A minibinder against a Streptomyces alpha-lytic protease prodomain-containing protein

The starting design is a 77-residue minibinder that lays one of its β-strands alongside a strand of the target, an alpha-lytic protease prodomain-containing protein from an unclassified Streptomyces. All structures and effects on binding here are computed predictions, presumably reasonable but not measured.

Target sequence, possibly a single domain: MIAASIGGALALTTTTVAQAAPPPLTDPVKASAIAGQLGNERTAGVYYRNGRVVVAVTDEAAAETVRSAGAVAEVVPYSTSDLDSAKEELDQLTGIPNTAWSVDQSTNRVDVQIYDGVSTADRSRIENAVSGYGDAVDITGLRT

Starting design: MKKEFDLTVEPYSINGRKSVKIKVDDNEIILPISDNTILYSIKFLIEIDDKEYLISIVVRYEDGKFVILEPDIEEIR

Computed backbone of the complex, before any changes:
């Protein structure tokens, strides 16, 4: 008879099952959850780089937290809160159809697309609204 | 009434430039998208029948297609 009647096998099995198969670093849902735990002032979303999922962060302490969780971190200049503030300025602009603004978490920018039919005056309204955000806002006048 | 718009979000590509095509009924826009994008938050102002609408969507890239999250349409004027 082996000492297998001790609860060690059950405790080992429970420990193994509880920690088995954590999601890999390529899971964007898990990466987004890490960003959510750190908060919108310390992160800027998630994206792919070289086939890996990256959590964008605004400081090195947040980067170390991300790396300790097994994910790839990249330090970027603008937080989600910073980009949301720029979006809120753009959200106040009305009467300019054929405009879009979007956040692409892979660029750390608010991207503004200006389509055909937007006047020079209305382009200036957009530029003025975001003039205080520096290079957090990228304005493109597409020729399409 | 006008809460029932047909909204479609599709991948789109011309000459290798990746984009997202968004259609609202008979209106469409095309937005460039990075190869690296996982989550894409979009707002877009459009005029339909002399009224202005703000379209808000969140799109997640999943298995070669975009999944629409949190769609919203708000009449502005």
């Amino acid at each position: 008879m082996i000492a297998a009647s001790i609860g060690g096998a059950l405790a080992l099995t429970t420990t193994t099952v509880a920690q088995a198969a954590p999601p890999p670093l390529t899971d964007p849902v898990k990466a987004s959850a890490i960003a959510g735990q750190l908060g919108n002032e310390r992160t800027a979303g998630v994206y792919y780089r070289n086939g890996r999922v990256v959590v964008a962060v605004t400081d090195e302490a947040a980067a170390e937290t991300v790396r300790s969780a097994g994910a790839v971190a990249e330090v970027v200049p603008y937080s989600t809160s910073d980009l949301d503030s720029a979006k809120e300025e753009l959200d106040q602009l009305t009467g300019i159809p054929n405009t879009a603004w979007s956040v692409d978490q892979s660029t750390n920018r608010v991207d503004v697309q200006i389509y055909d039919g937007v006047s020079t005056a209305d382009r200036s309204r957009i530029e003025n609204a975001v003039s205080g955000y520096g290079d957090a806002v990228d304005i493109t006048g597409l020729r399409t | 009434m006008k809460k029932e718009f047909d909204l479609t979000v599709e991948p789109y590509s011309i000459n290798g430039r990746k984009s997202v095509k968004i259609k609202v009924d008979d209106n469409e826009i095309i937005l460039p998208i990075s190869d690296n994008t996982i989550l894409y938050s979009i707002k877009f102002l459009i005029e339909i029948d002399d009224k202005e609408y703000l379209i808000s969507i969140v799109v997640r890239y999943e298995d070669g297609k975009f999944v629409i999250l949190e769609p919203d349409i708000e009449e502005i004027r």

The binder's fourth strand pairs through Ser41, Lys43 and Leu45 with the target backbone between Asn98 and Val103. At one end, the binder loop carrying Asn36 and Ile38 rests against the target around Tyr48. At the other, the binder meets the target loop running from Leu93 to Pro97. Its third strand reaches target Gln113 and Tyr115. All mutations below are in the binder.

1. L45Q changes a leucine that lies against target Ile96 and Trp101. The mutant is predicted to bind more weakly than the start. Gln45 keeps the packing and strand pairing and adds hydrogen bonds to the backbone of target Leu93 and Ile96, but binder Ile38, Leu39 and Tyr40 lose contacts. In this setting, the local gain may come at the expense of fit farther along the strand.

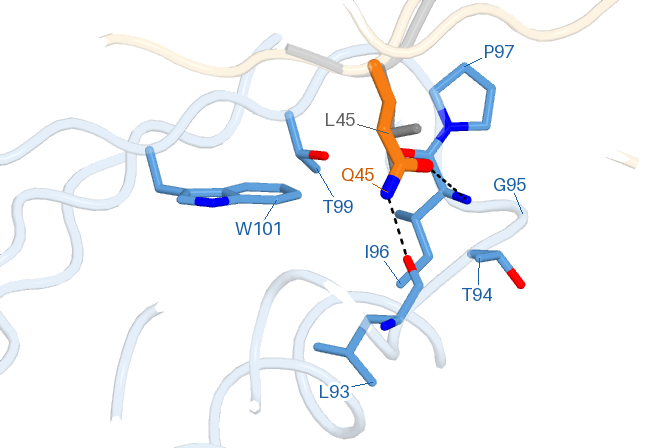
L45Q, with the old side chain gray, the new one orange, and target residues including Leu93, Ile96 and Trp101 blue. The close-ups each come from a single predicted structure, whose polar contacts are dashed; a bond that most other predictions lack is treated as absent in the text.

2. N36D and T37K alter the loop where Asn36 pairs with the backbone of target Tyr48 and Thr37 hydrogen-bonds to target Asp104. Predicted binding is far weaker. The mutant cannot be placed reliably on the target, so there are no contacts to explain the loss.

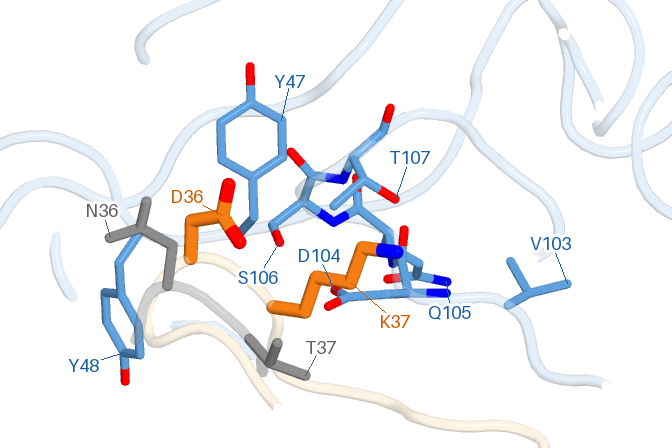
N36D and T37K laid onto the earlier design's pose, near target Tyr48 and Asp104.

3. E52V replaces a fifth-strand glutamate that touches target Gly95 and hydrogen-bonds to its backbone. This mutant is predicted to bind more tightly and becomes the best design so far. Val52 takes over from binder Glu47 against target Pro97, and binder Leu45 now reaches target Gly95. A compact nonpolar side chain probably suits the proline ring better than a carboxylate suits this loop.

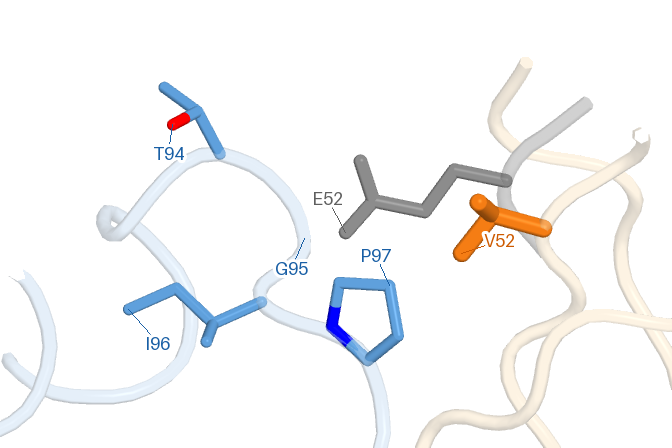
E52V beside target Gly95 and Pro97.

4. N36D, T37V and R77K change residues that contact target Tyr48, Asp104 and the Gly95 backbone, respectively. The combination is predicted to bind much more weakly. Asp36 keeps its contacts, but Val37 and Lys77 lose their predecessors' hydrogen bonds, and binder Leu39 leaves target Gln105. These lost polar contacts may contribute, though no single mutation can be blamed.

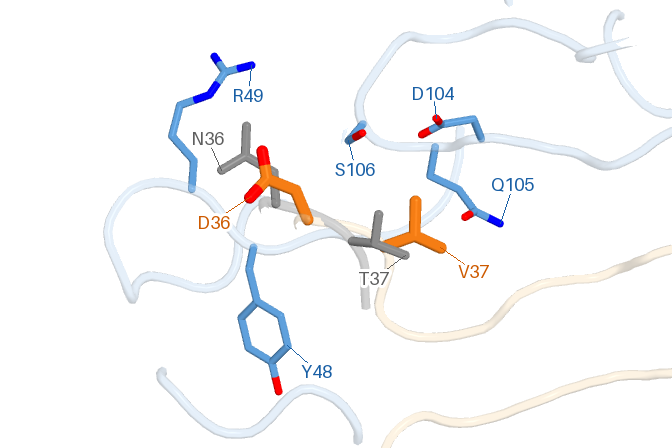
N36D and T37V near target Tyr48, Arg49 and Asp104.

5. I30A and L39M act on residues that make backbone hydrogen bonds to target Tyr115 and Gln105, respectively. Predicted binding is essentially unchanged, and the mutations are not kept. Both bonds survive, although binder Leu31 slips off target Gln113. The tolerance plausibly reflects how little these bonds require of the side chains.

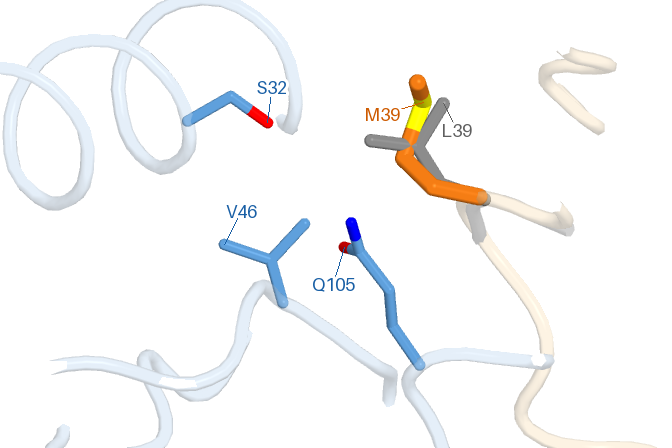
L39M among target Ser32, Val46 and Gln105.

6. F44L and E47Q replace a ring resting on target Ala100 and a glutamate that only grazes target Pro97. The pair is predicted to bind more weakly. Leu44 still meets the alanine and Gln47 settles against the proline, but binder Thr37 and Leu39 lose hydrogen bonds to target Asp104 and Gln105. The strand may be seated differently.

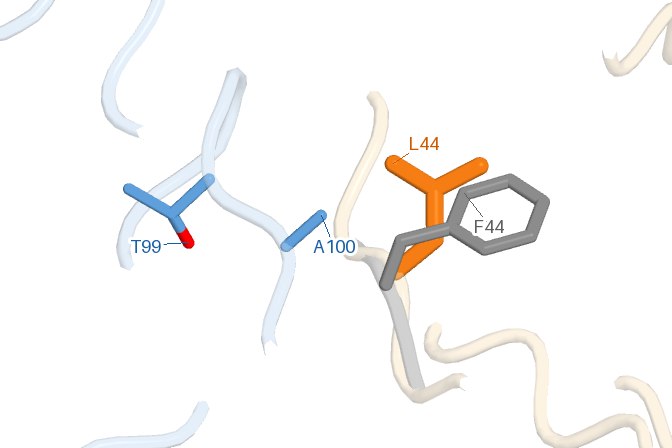
F44L next to target Thr99 and Ala100.

7. I29M, I30V and T37V change both isoleucines at target Tyr115 and the threonine bonded to target Asp104. Weaker binding is predicted. Met29 extends to target Asn98 and Val30 keeps its backbone bond, but Val37 has no hydroxyl to offer the aspartate. Binder Leu39 also leaves target Gln105, as in mutant 4, making the shared T37V a suspect, though an unproven one.

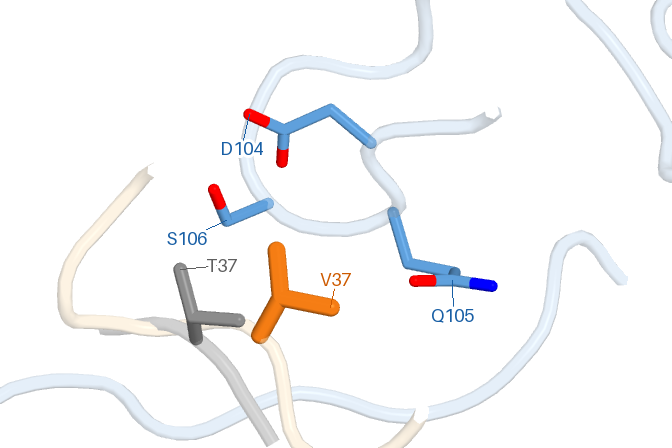
T37V beside target Asp104, Gln105 and Ser106.

8. D35P and I38Y alter an aspartate that brushes target Tyr48 and an isoleucine nestled among target Pro28, Val46, Tyr47, Tyr48 and Val53. The mutant is predicted to bind more weakly. Tyr38 gains a backbone bond to target Val46 but loses target Tyr47 and Val53, while Pro35 makes no lasting contact. Either the bulky ring or the rigid proline could be reshaping the loop.

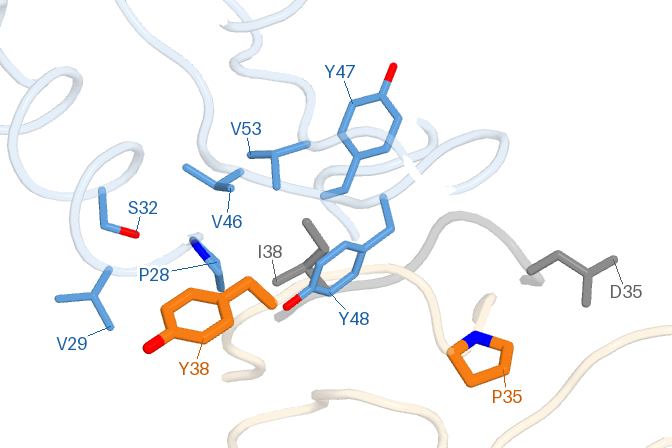
I38Y and D35P with target Pro28, Val46, Tyr48 and Val53.

9. I14L, L31I and I76V involve a leucine touching target Gln113 and two isoleucines with no consistent target contact in the best design so far. Binding is predicted to weaken. Ile31 shifts to target Ala100, Val76 skims target Gly95, and Leu14 stays out of contact. Binder Leu39 loses its hold on target Gln105, but with gains elsewhere the contacts give no clear explanation.

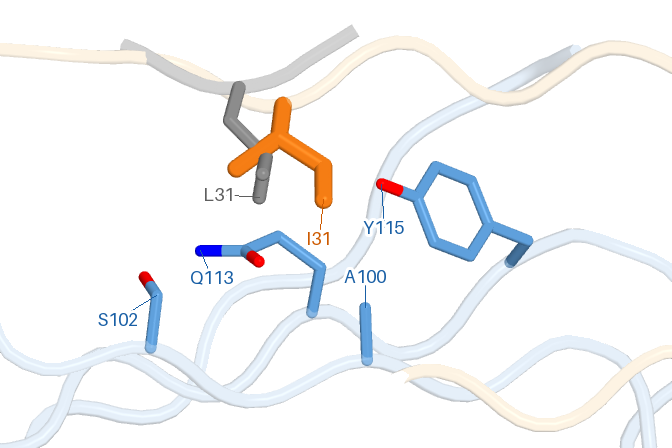
L31I with target Ala100, Gln113 and Tyr115.

10. F44W, D63E and R77K change the ring on target Ala100, a loop residue with no stable target contact, and the arginine bonded to target Gly95. This mutant is predicted to bind far more weakly. Trp44 stays on the alanine, but Lys77 loses the hydrogen bond and binder Leu54 parts from target Trp101. The larger ring, the shorter lysine or both may unsettle this end of the interface.

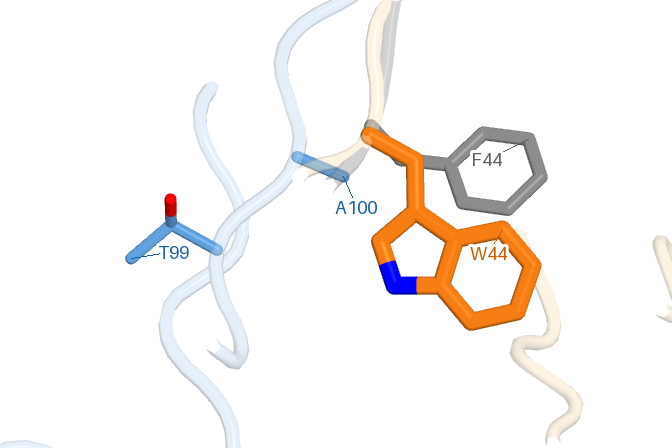
F44W next to target Thr99 and Ala100.

11. L39F and Y40R replace the leucine at target Gln105 and a tyrosine lying across target Ser102, Val103 and Asp104. The pair is predicted to bind more tightly, and both mutations are carried forward with E52V. Arg40 forms a salt bridge with target Asp104, which binder Thr37 releases, while Phe39 hardly reaches the glutamine. The charge pairing is the likelier source of the gain, although the mutations come together.

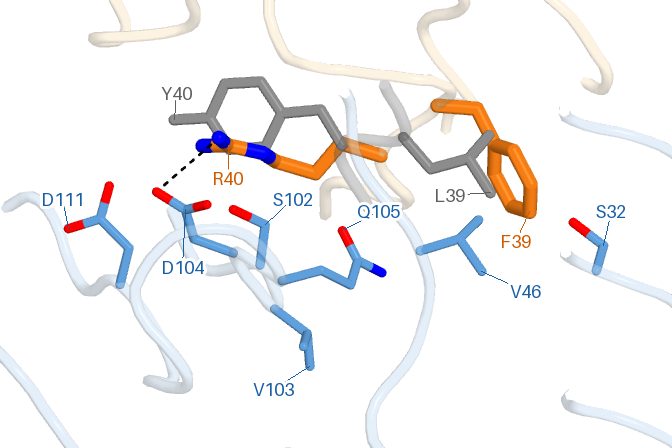
L39F and Y40R near target Asp104, Gln105 and Asp111.

12. I14L, L31I and L45Q revisit the noncontacting Ile14, the leucine on target Gln113 and the leucine on target Ile96 and Trp101. Tighter binding is predicted, making this the best design so far. Ile31 moves to target Ala100, and Gln45 hydrogen-bonds to target Thr99 and the backbone of target Leu93, Gly95 and Ile96. Each mutation appeared earlier in a mutant predicted to be weaker, so context seems to matter. Here the amide engages the loop more fully than in mutant 1, and binder Ile38 gains contact with target Val53 instead of losing it.

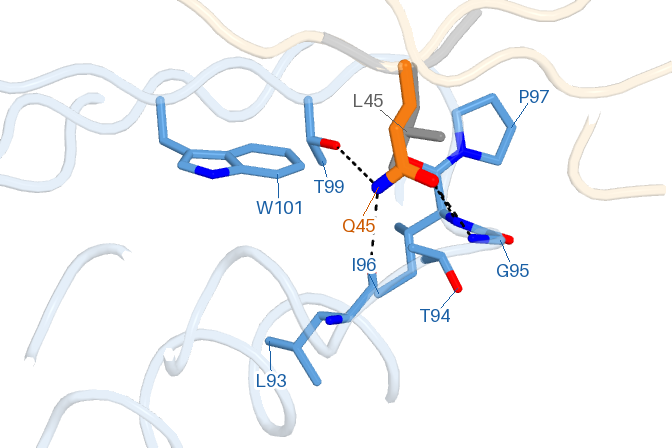
L45Q with target Leu93, Gly95, Ile96, Thr99 and Trp101.

13. R40V removes an arginine that now forms salt bridges with target Asp104 and Asp111. The mutant is predicted to bind more weakly. Val40 touches only target Asp104, and new hydrogen bonds from binder Ser34 and Thr37 apparently do not compensate. As a lone mutation, it supports the idea that arginine's charge and reach suit this acidic patch.

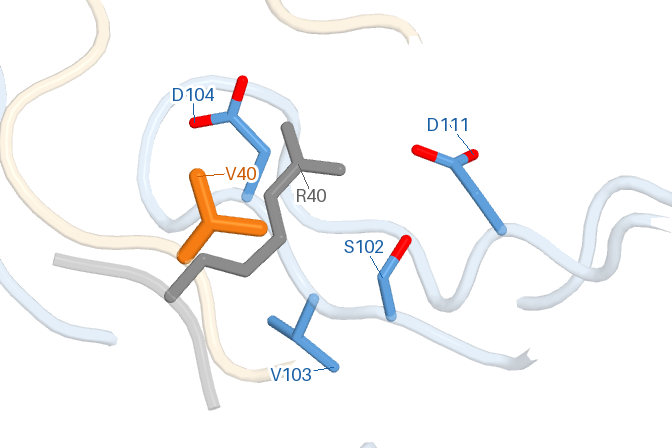
R40V facing target Ser102, Asp104 and Asp111.

14. D35P, R40K and K43S change the aspartate near target Tyr48, the bridging arginine, and a lysine that lies on target Trp101 and pairs with target Asp91. Predicted binding is much weaker. Pro35 has no lasting contact, and Lys40 preserves the salt bridges. Ser43 hydrogen-bonds to target Lys87 and Asp91 but cannot form an ion pair. That loss may matter, as may the proline shared with mutant 8.

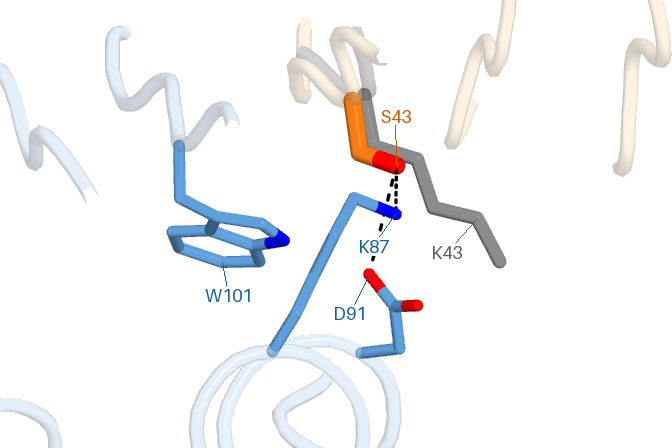
K43S among target Lys87, Asp91 and Trp101.

15. I38A trims the isoleucine in the hydrophobic patch around target Val46 and Tyr48. The mutant is predicted to bind about as tightly, and Ile38 is retained. Ala38 still touches target Pro28, Val46 and Tyr48, while binder Phe39 moves against target Pro28 and Val29, perhaps making up for the missing bulk.

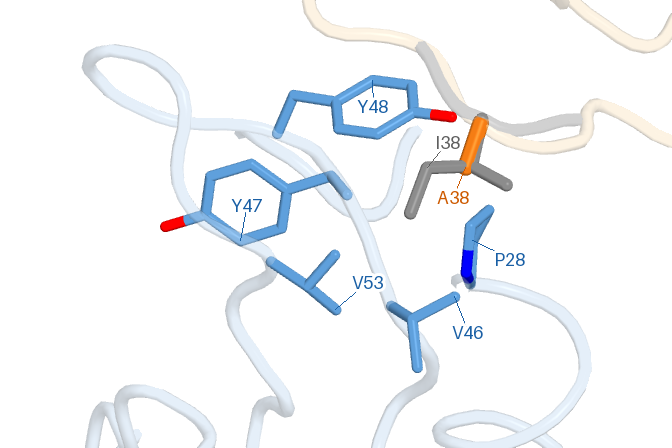
I38A with target Pro28, Val46, Tyr47, Tyr48 and Val53.

16. Q45F, I46S and V52Y replace the glutamine bonded to the target loop, an isoleucine grazing target Pro97 and Asn98, and the valine on target Gly95 and Pro97. Together they are predicted to bind far more weakly. Phe45 touches target Thr94 and Trp101 but loses the hydrogen bonds, including the strand pairing. Ser46 falls out of contact, Tyr52 keeps only the proline, and binder Arg77 releases target Gly95. The aromatic rings may crowd the loop.

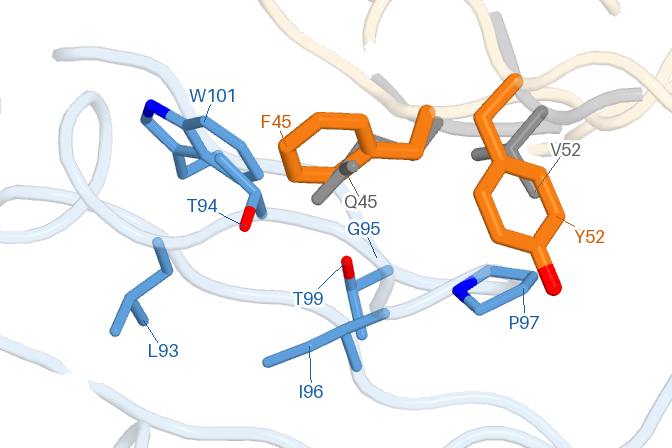
Q45F and V52Y near target Thr94, Pro97 and Trp101.

The best design overall is mutant 12, which carries I14L, L31I, L39F, Y40R, L45Q and E52V. It is predicted to bind far more tightly than the start, with a confidently modelled interface.

Final design: MKKEFDLTVEPYSLNGRKSVKIKVDDNEIIIPISDNTIFRSIKFQIEIDDKVYLISIVVRYEDGKFVILEPDIEEIR

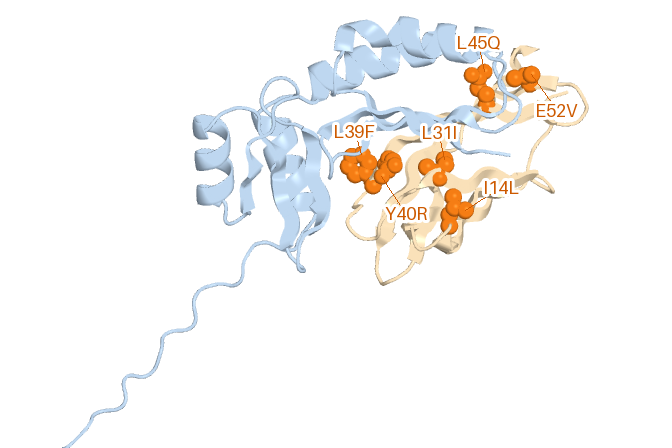
The final complex, with the target pale blue, the binder pale orange and the side chains that differ from the start as orange spheres.

The predictions favor a binder strand paired with target Asn98 to Trp101, with long positive side chains at binder position 40, for target Asp104 and Asp111, and probably at 43, for target Asp91. At the target's Leu93 to Pro97 loop, they favor a small nonpolar residue at binder position 52. Binder Arg77 and Gln45 offer hydrogen bonds to that loop's backbone, although the glutamine is favored only in company with other mutations. Nonpolar binder residues 29, 38 and 44 cover target Tyr115, the Val46 patch and Ala100, and alanine suffices at 38 in the final background.

The predictions argue against valine in place of binder Arg40. More tentatively, since these changes come only in combinations, they disfavor aromatics at binder positions 45 and 52, tyrosine at 38, proline at 35, aspartate at 36, valine or lysine at 37, and the replacements tried for Lys43, Phe44 and Arg77.